# A nanobody against a 23S rRNA methyltransferase

Our target is 23S rRNA (guanine(745)-N(1))-methyltransferase from Planctomycetaceae.

Target sequence: MTESSLVRRLAGVPRLFDALRWMLEGGYRGHHGVVARHLNNVGRVLDLGCGTGIYAPFFPPDSYVGADLSEAYIAAAQAKFPGHRFVVQDGTRTSFQEAEFDACMISGVLHHLDDSQAAQLLEEASRVVRPGGTIVVWEDIPSRWWNGVGHVIHRLDLGNHIRSPEGYRQLLQRHFTIVCSEHMRSGAMDYQVFQAKRPAAL

Starting nanobody, numbered sequentially along the chain: QVQLQESGGGLVQAGGSLRLSCAGSGRTSGIDRMAWFRQAPGKEREFVSSIILSIGFTVYRDSVKGRFTIARDNAANAVYLQMNSLKPEDTAVYYCAATVLGDPPPYWGQGTQVTVSS

Predicted structure:
């Protein structure tokens, strides 16, 4: 078996993991609900850490920009969602202008970042969203004790910085005023959702 | 693996209406989103509308919002685009597209011509 042959056989594995994750998330219906409830009609949205752009379909192309550090993810997003704008950016230090967006969404990103990195990302999100603009964050939280399936999934997710709801709240409160907080379950996964505002200019 | 067939295009007076249909065949069980795009002569293909099939969530280009309505057939793998108050600017080839879970590129139909006369 050559490395080329092994690589070709493994090329199908990412699609298999995506399908499995889709089933375990119950078709991502919980996440769809977050977008529908908190990001409807908010104006121009930055999807910071967009990955392959799974939330782009919820927005008109003229109202959405997806940003991710991974060139490979951005290429995949562009191929999957022609018409939507995707750009390669370091989310802690983007080339966007101050107050360029009406809203920013950050989904499934902070649990991969230590406190310093998370603070830098949230500071950048605050900079690029206009005063009074909306930030929506949702992240994995530790599964409840009665949710054995959720505990297994968290071990397989390889996220190193899954925090309690209070842990995520403390990170957000440095830059934003939290307006709404809710627990959301998506299939077997537990999430904490925050809708927050960048304070209005004084 | 997924084939899309548009129908319902044609010539119509300004202010009139048309209803486009898009039906999927082949391996349709994995379709999670269907969309309409259009391309006028000399212009790039542009998004018109989309629907997420599992939850019925719809998105519209600003210039068609309030005039066009996307809806799914109860059979789940077909969509319609009801186009009201048509303008000459809406003249284009309209394409149906389907996004399949796991496949990066969308599948495209062959297109149907819509011509709006003054």
């Amino acid at each position: 078996m050559t490395e080329s042959s092994l690589v070709r056989r493994l090329a199908g594995v990412p699609r298999l993991f995506d399908a499995l994750r889709w089933m375990l998330e119950g078709g991502y219906r919980g996440h769809h609900g977050v977008v529908a409830r908190h990001l409807n009609n908010v104006g121009r949205v930055l999807d910071l850490g967009c990955g392959t752009g799974i939330y782009a379909p919820f927005f008109p192309p003229d109202s959405y920009v997806g940003a991710d550090l991974s060139e490979a993810y951005i290429a995949a997003a562009q191929a999957k969602f022609p018409g939507h704008r995707f750009v390669v950016q370091d989310g802690t230090r983007t080339s966007f202008q101050e107050a360029e967006f009406d809203a920013c969404m950050i989904s499934g990103v902070l649990h991969h970042l230590d406190d310093s990195q998370a603070a830098q990302l949230l500071e950048e999100a605050s900079r690029v969203v206009r005063p009074g603009g909306t930030i929506v964050v949702w992240e994995d939280i530790p599964s409840r004790w009665w949710n054995g399936v959720g505990h297994v999934i968290h071990r397989l997710d390889l996220g190193n910085h899954i925090r309690s709801p209070e842990g995520y709240r403390q990170l957000l409160q440095r830059h934003f005023t939290i307006v709404c907080s809710e627990h959301m379950r998506s299939g077997a996964m537990d999430y904490q959702v925050f809708q927050a505002k960048r304070p209005a200019a004084l | 693996q997924v084939q899309l067939q548009e129908s319902g295009g044609g010539l119509v007076q300004a202010g009139g209406s048309l209803r486009l249909s898009c039906a999927g065949s082949g391996r349709t069980s994995g379709i999670d989103r269907m969309a309409w795009f259009r391309q006028a002569p000399g212009k790039e293909r542009e998004f018109v509308s989309s629907i997420i099939l599992s939850i019925g969530f719809t998105v519209y280009r600003d210039s068609v919002k309030g005039r066009f309505t996307i809806a799914r057939d109860n059979a789940a793998n077909a969509v319609y685009l009801q186009m009201n108050s048509l303008k000459p600017e809406d003249t284009a080839v309209y394409y149906c597209a389907a996004t399949v879970l796991g496949d990066p590129p969308p599948y495209w139909g062959q297109g149907t011509q819509v011509t709006v006369s003054s």

Every structure and every change in binding here is a computational prediction, not a measurement.

## Serine 54 to arginine

We first alter the binder's CDR2, changing serine 54 to arginine, and its predicted grip loosens. The serine only grazes the target's Arg29, and the candidate has no reliable modelled pose. Repulsion between the arginines is a plausible cause. The start remains our working design.

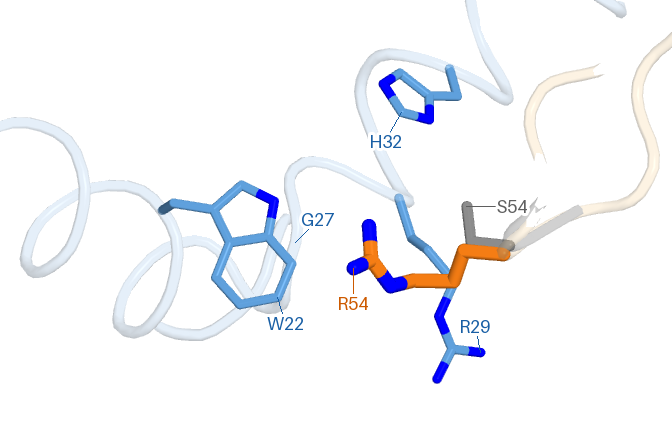
Serine 54 to arginine near target Trp22, Arg29 and His32, with the old side chain gray, the new one orange and target residues blue. Only one of the repeated predictions is pictured each time, with dashes for its possible hydrogen bonds; only those that persist from model to model count as bonds in the text.

## Phenylalanine 57 to leucine, aspartate 103 to phenylalanine

Relative to the working design, phenylalanine 57 to leucine with aspartate 103 to phenylalanine seems to disfavor complex formation in the model. The binder's Phe57, in CDR2, rests against target Phe58, while its Asp103, in CDR3, skims Arg15 and Lys80. The candidate cannot be placed with confidence, and we drop it without knowing which replacement is responsible.

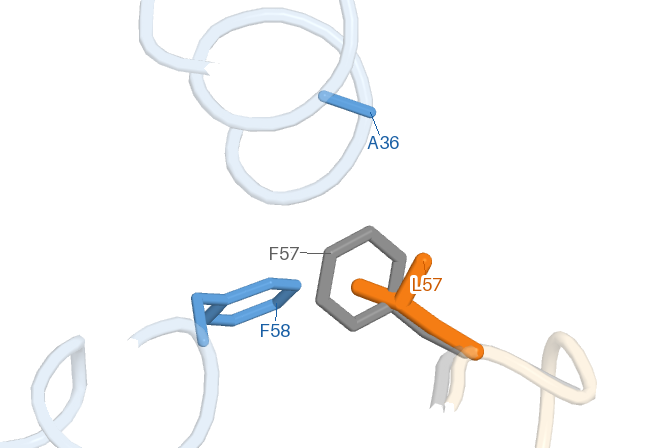
Phenylalanine 57 to leucine, laid onto the earlier design's pose, beside target Ala36 and Phe58.

## Arginine 33 to tyrosine

With arginine 33 changed to tyrosine in CDR1, predicted binding is far better. Both side chains lie against the target's Pro57 and Phe81, but an aromatic ring probably suits those nonpolar neighbors better than a charged group does. The binder's framework Phe37 also gains contact with target Gly83. This becomes the working design.

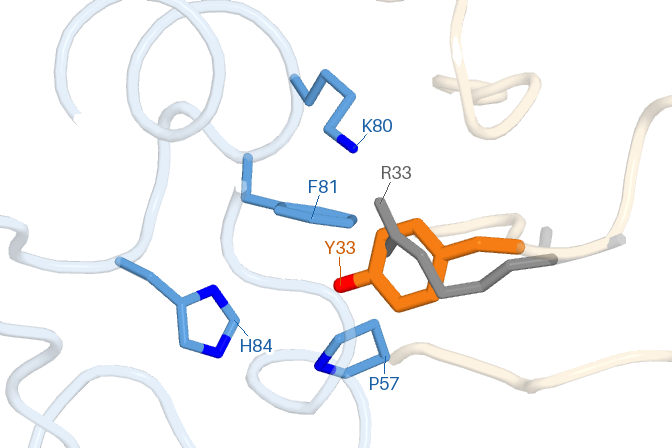
Arginine 33 to tyrosine among target Pro57, Lys80, Phe81 and His84.

## Serine 54 to aspartate, glycine 102 to phenylalanine

In the candidate with serine 54 to aspartate and glycine 102 to phenylalanine, the predicted bond with the target is stronger. The binder's Asp54 forms a salt bridge with target Arg29, consistent with the charge argument we made for arginine here.

In CDR3, the glycine hardly reaches target Lys80, whereas Phe102 settles against the helical residues Asp18, Ala19 and Trp22, and its backbone hydrogen-bonds to Arg15. Either replacement could account for the gain, and we carry both forward.

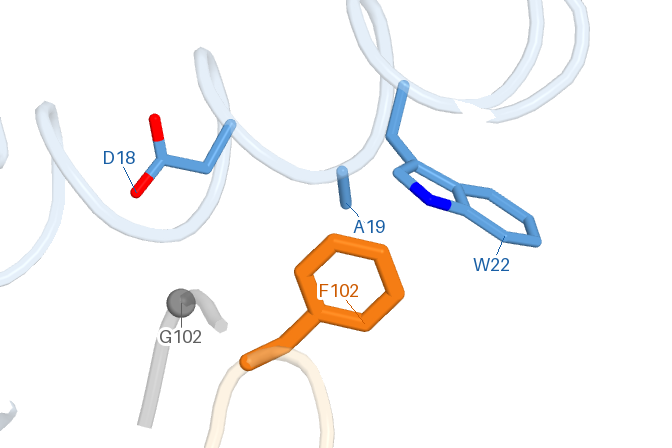
Glycine 102 to phenylalanine beside target Asp18, Ala19 and Trp22.

## Phenylalanine 102 to tryptophan

The phenylalanine 102 to tryptophan candidate shows essentially unchanged predicted binding. The larger ring covers the same target residues but loses the backbone hydrogen bond to Arg15. The binder's Leu101 also leaves target Trp22, while CDR2 gains hydrogen bonds to His32 and the Pro57 backbone. These shifts may cancel out, and we keep phenylalanine.

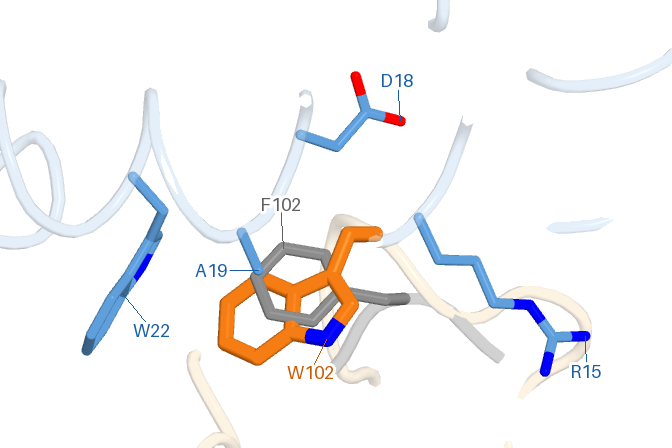
Phenylalanine 102 to tryptophan with target Arg15, Asp18, Ala19 and Trp22.

## Phenylalanine 102 to tryptophan, proline 106 to glutamate

Now we pair phenylalanine 102 to tryptophan with proline 106 to glutamate, and the predicted grip loosens. Since tryptophan alone makes little difference, suspicion falls on the glutamate. The binder's Pro106, in CDR3, sits against target Lys80 and Pro82, which glutamate only brushes, and its Pro104 loses contact with Ala79 and Lys80. We keep neither replacement.

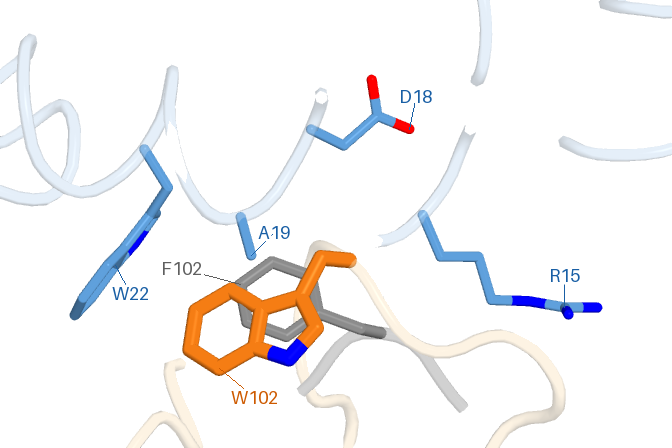
Phenylalanine 102 to tryptophan in the paired candidate, near target Arg15, Asp18, Ala19 and Trp22.

## Phenylalanine 57 to tyrosine

Changing phenylalanine 57 to tyrosine appears to disfavor the modelled complex. Yet the tyrosine still meets target Phe58, reaches Ala36 and hydrogen-bonds to Asn40. The binder's Pro105 does lose target Ala79, but the contacts do not really explain the result. An added hydrogen bond is no guarantee of improvement, and phenylalanine stays.

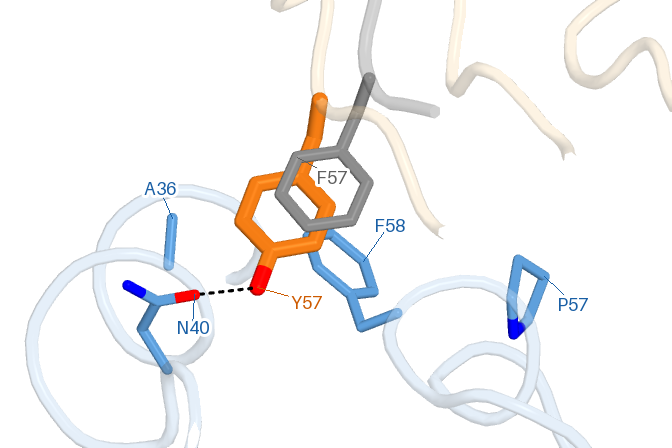
Phenylalanine 57 to tyrosine among target Ala36, Asn40, Pro57 and Phe58.

## Phenylalanine 102 to valine, proline 104 to arginine

Under phenylalanine 102 to valine and proline 104 to arginine, predicted binding is worse. Valine scarcely reaches the target helix that the ring covers. The binder's Pro104 nestles against target Arg15, Ala79 and Lys80, whereas arginine brings a positive charge close to Arg15. Lost packing and repulsion could each contribute, and we set both replacements aside.

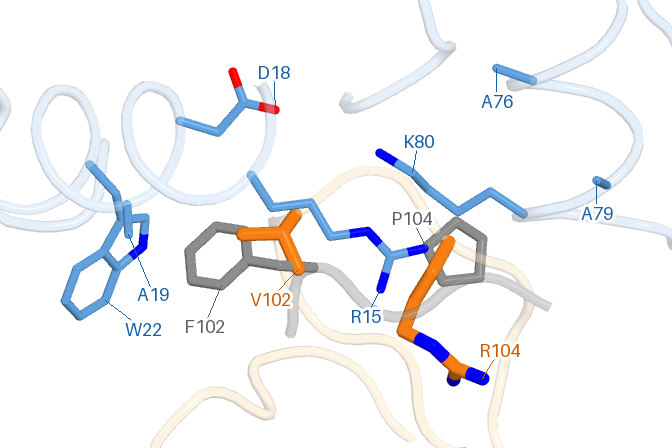
Phenylalanine 102 to valine and proline 104 to arginine, with target Arg15, Asp18, Ala19, Trp22, Ala79 and Lys80.

## Isoleucine 52 to arginine

In the isoleucine 52 to arginine candidate, the computed bond with the target is far weaker. This CDR2 isoleucine fits against target Pro57 and Phe58, and arginine retains only Phe58. The binder's Pro104 and Pro105 also lose contact with target Ala79. A long, charged side chain probably fits this nonpolar patch poorly, so isoleucine stays.

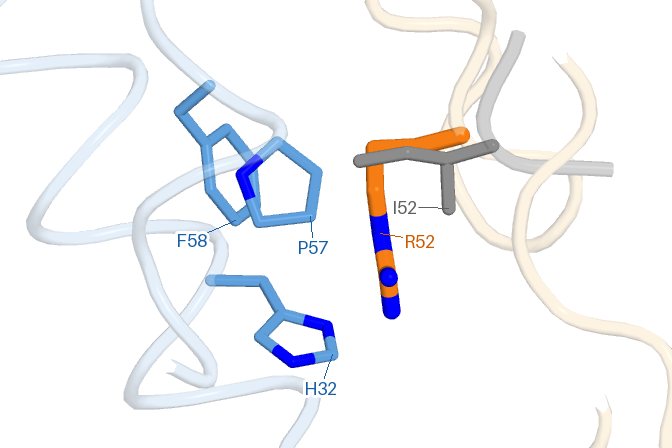
Isoleucine 52 to arginine beside target His32, Pro57 and Phe58.

## Serine 50 to methionine, phenylalanine 57 to methionine

The candidate with serine 50 to methionine and phenylalanine 57 to methionine shows sharply reduced predicted binding. In the working design, these CDR2 residues graze target Pro57 and lean on Phe58, respectively. Afterward, no dependable pose emerges. Crowding at 50 or losing the ring at 57 might be responsible, and we discard the pair.

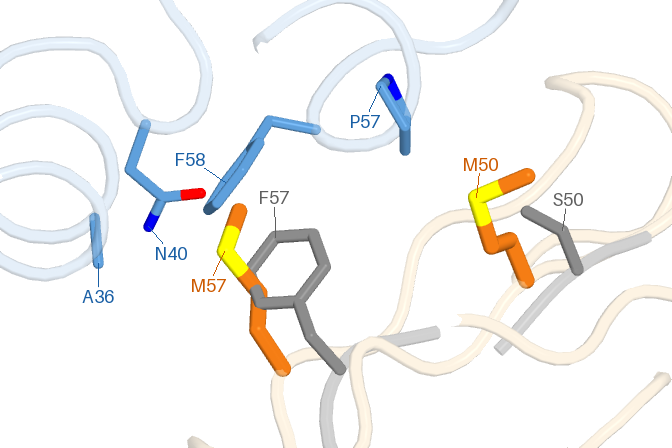
Serine 50 to methionine and phenylalanine 57 to methionine, with target Ala36, Asn40, Pro57 and Phe58.

## Aspartate 103 to asparagine

When we change the binder's aspartate 103 to asparagine, its predicted grip stays about the same. Both side chains make only glancing contact with target Arg15, which suggests that the charge contributes little at this stage. We retain aspartate.

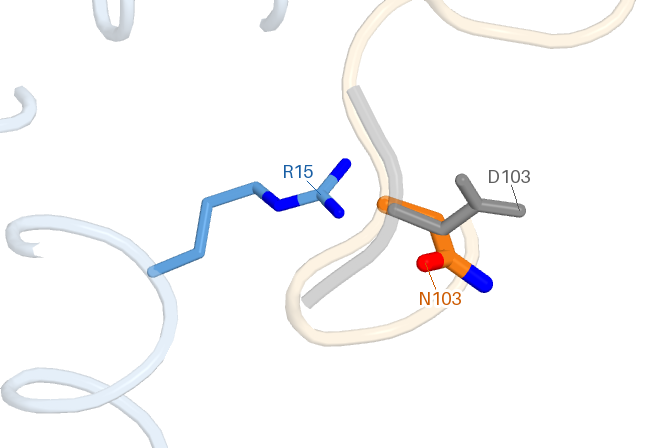
Aspartate 103 to asparagine near target Arg15.

## Proline 106 to tyrosine

Relative to the working design, proline 106 to tyrosine is predicted to disfavor complex formation. Tyrosine keeps target Lys80 and Pro82 and adds Phe81. However, the binder's Tyr33 loses Phe81, and its Pro104 loses Arg15 and Ala79. Taken with the glutamate result, this suggests that proline's compact, rigid ring helps position the loop. Proline stays.

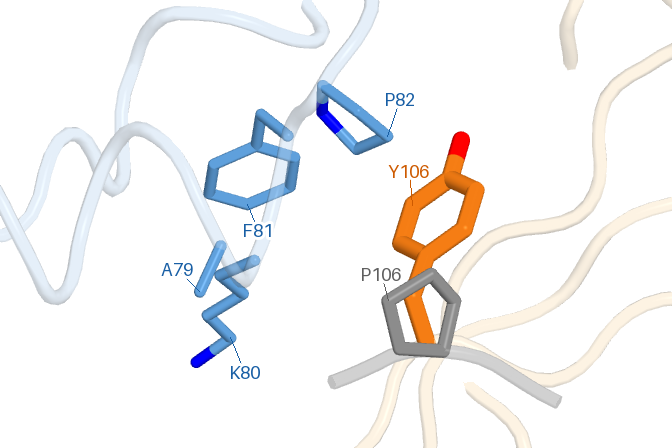
Proline 106 to tyrosine beside target Ala79, Lys80, Phe81 and Pro82.

## Proline 105 to valine

With proline 105 changed to valine, predicted binding is better. The valine itself only skims target Ala79, where proline sits snugly, and the binder's Pro104 gives up its contacts with Arg15, Ala79 and Lys80.

Look instead along CDR3: Thr99 now meets target Phe81, and the backbones of Val100 and Asp103 hydrogen-bond to Lys80. Releasing the proline's constraint may let the loop settle differently. This becomes the working design.

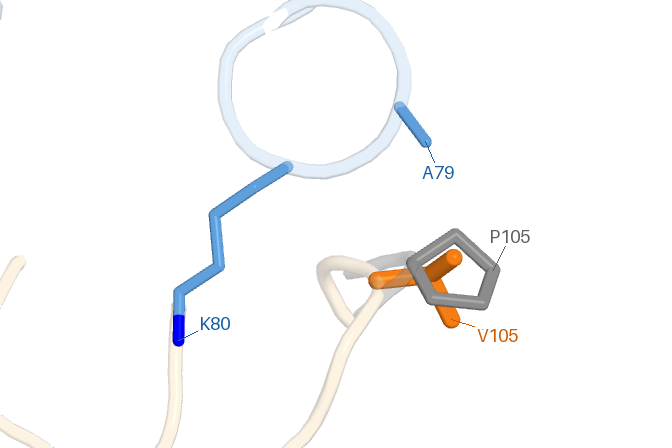
Proline 105 to valine near target Ala79 and Lys80.

## Serine 29 to aspartate

In the serine 29 to aspartate candidate, the predicted bond is about as strong as in the working design. Neither side chain at this CDR1 position makes lasting contact with the target, so the new charge has no evident partner. We keep serine.

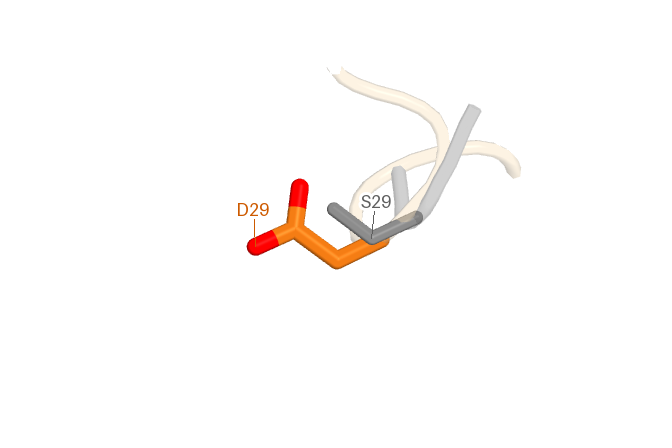
Serine 29 to aspartate, with no target residue close enough to be drawn.

## Tyrosine 33 to valine, valine 59 to leucine

The candidate with tyrosine 33 to valine and valine 59 to leucine shows greatly reduced predicted binding. The binder's Val33 keeps target Pro57 but loses Phe81. In CDR2, Leu59 touches target Phe58, Phe59 and Pro60, just as valine does. Losing the tyrosine ring is the likelier cause, although the pairing prevents certainty. We keep neither replacement.

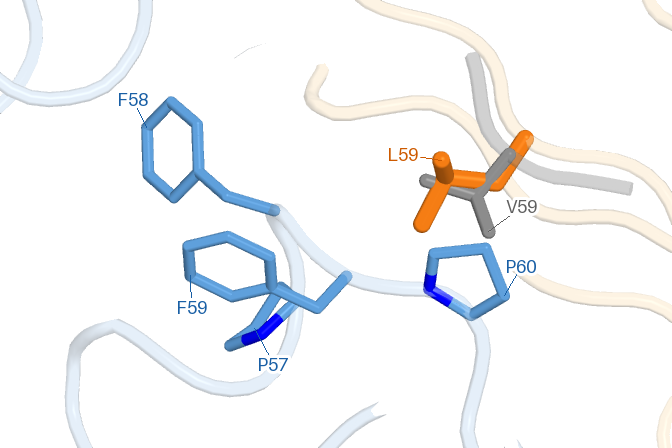
Valine 59 to leucine beside target Pro57, Phe58, Phe59 and Pro60.

## What the target wants from a binder

Our best design carries Tyr33, Asp54, Phe102 and Val105. It is predicted to bind far better than the start, with a confidently modelled interface.

Final sequence: QVQLQESGGGLVQAGGSLRLSCAGSGRTSGIDYMAWFRQAPGKEREFVSSIILDIGFTVYRDSVKGRFTIARDNAANAVYLQMNSLKPEDTAVYYCAATVLFDPVPYWGQGTQVTVSS

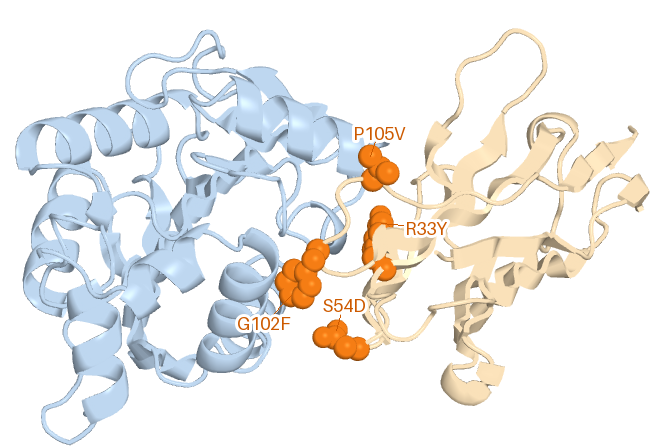
The whole final complex, with the target pale blue, the binder pale orange and side chains that differ from the start as orange spheres.

The predictions favor nonpolar coverage of the target's stretch from Pro57 to Pro61, supplied by the binder's Phe47, Ile52, Ile55, Phe57 and Val59. They favor tyrosine at binder position 33, bridging target Pro57 and Phe81, and a compact proline at 106, which joins Trp108 against target Pro82.

In CDR3, they favor an aromatic ring at 102, either phenylalanine or tryptophan, against the helix bearing target Trp22. Valine at 105 is preferred to proline, apparently because the loop's backbone can then engage target Lys80.

The evidence for acidic residues is softer. The binder's Asp54 is never tested alone, and its salt bridge is not among the final contacts. Its Asp103 does pair with target Arg15 in the final model, though asparagine serves equally well earlier.

Finally, the predictions argue against arginine at binder positions 33, 52 and 54, and possibly 104, and against replacing Phe57 or Pro106, even when the substitute touches more of the target.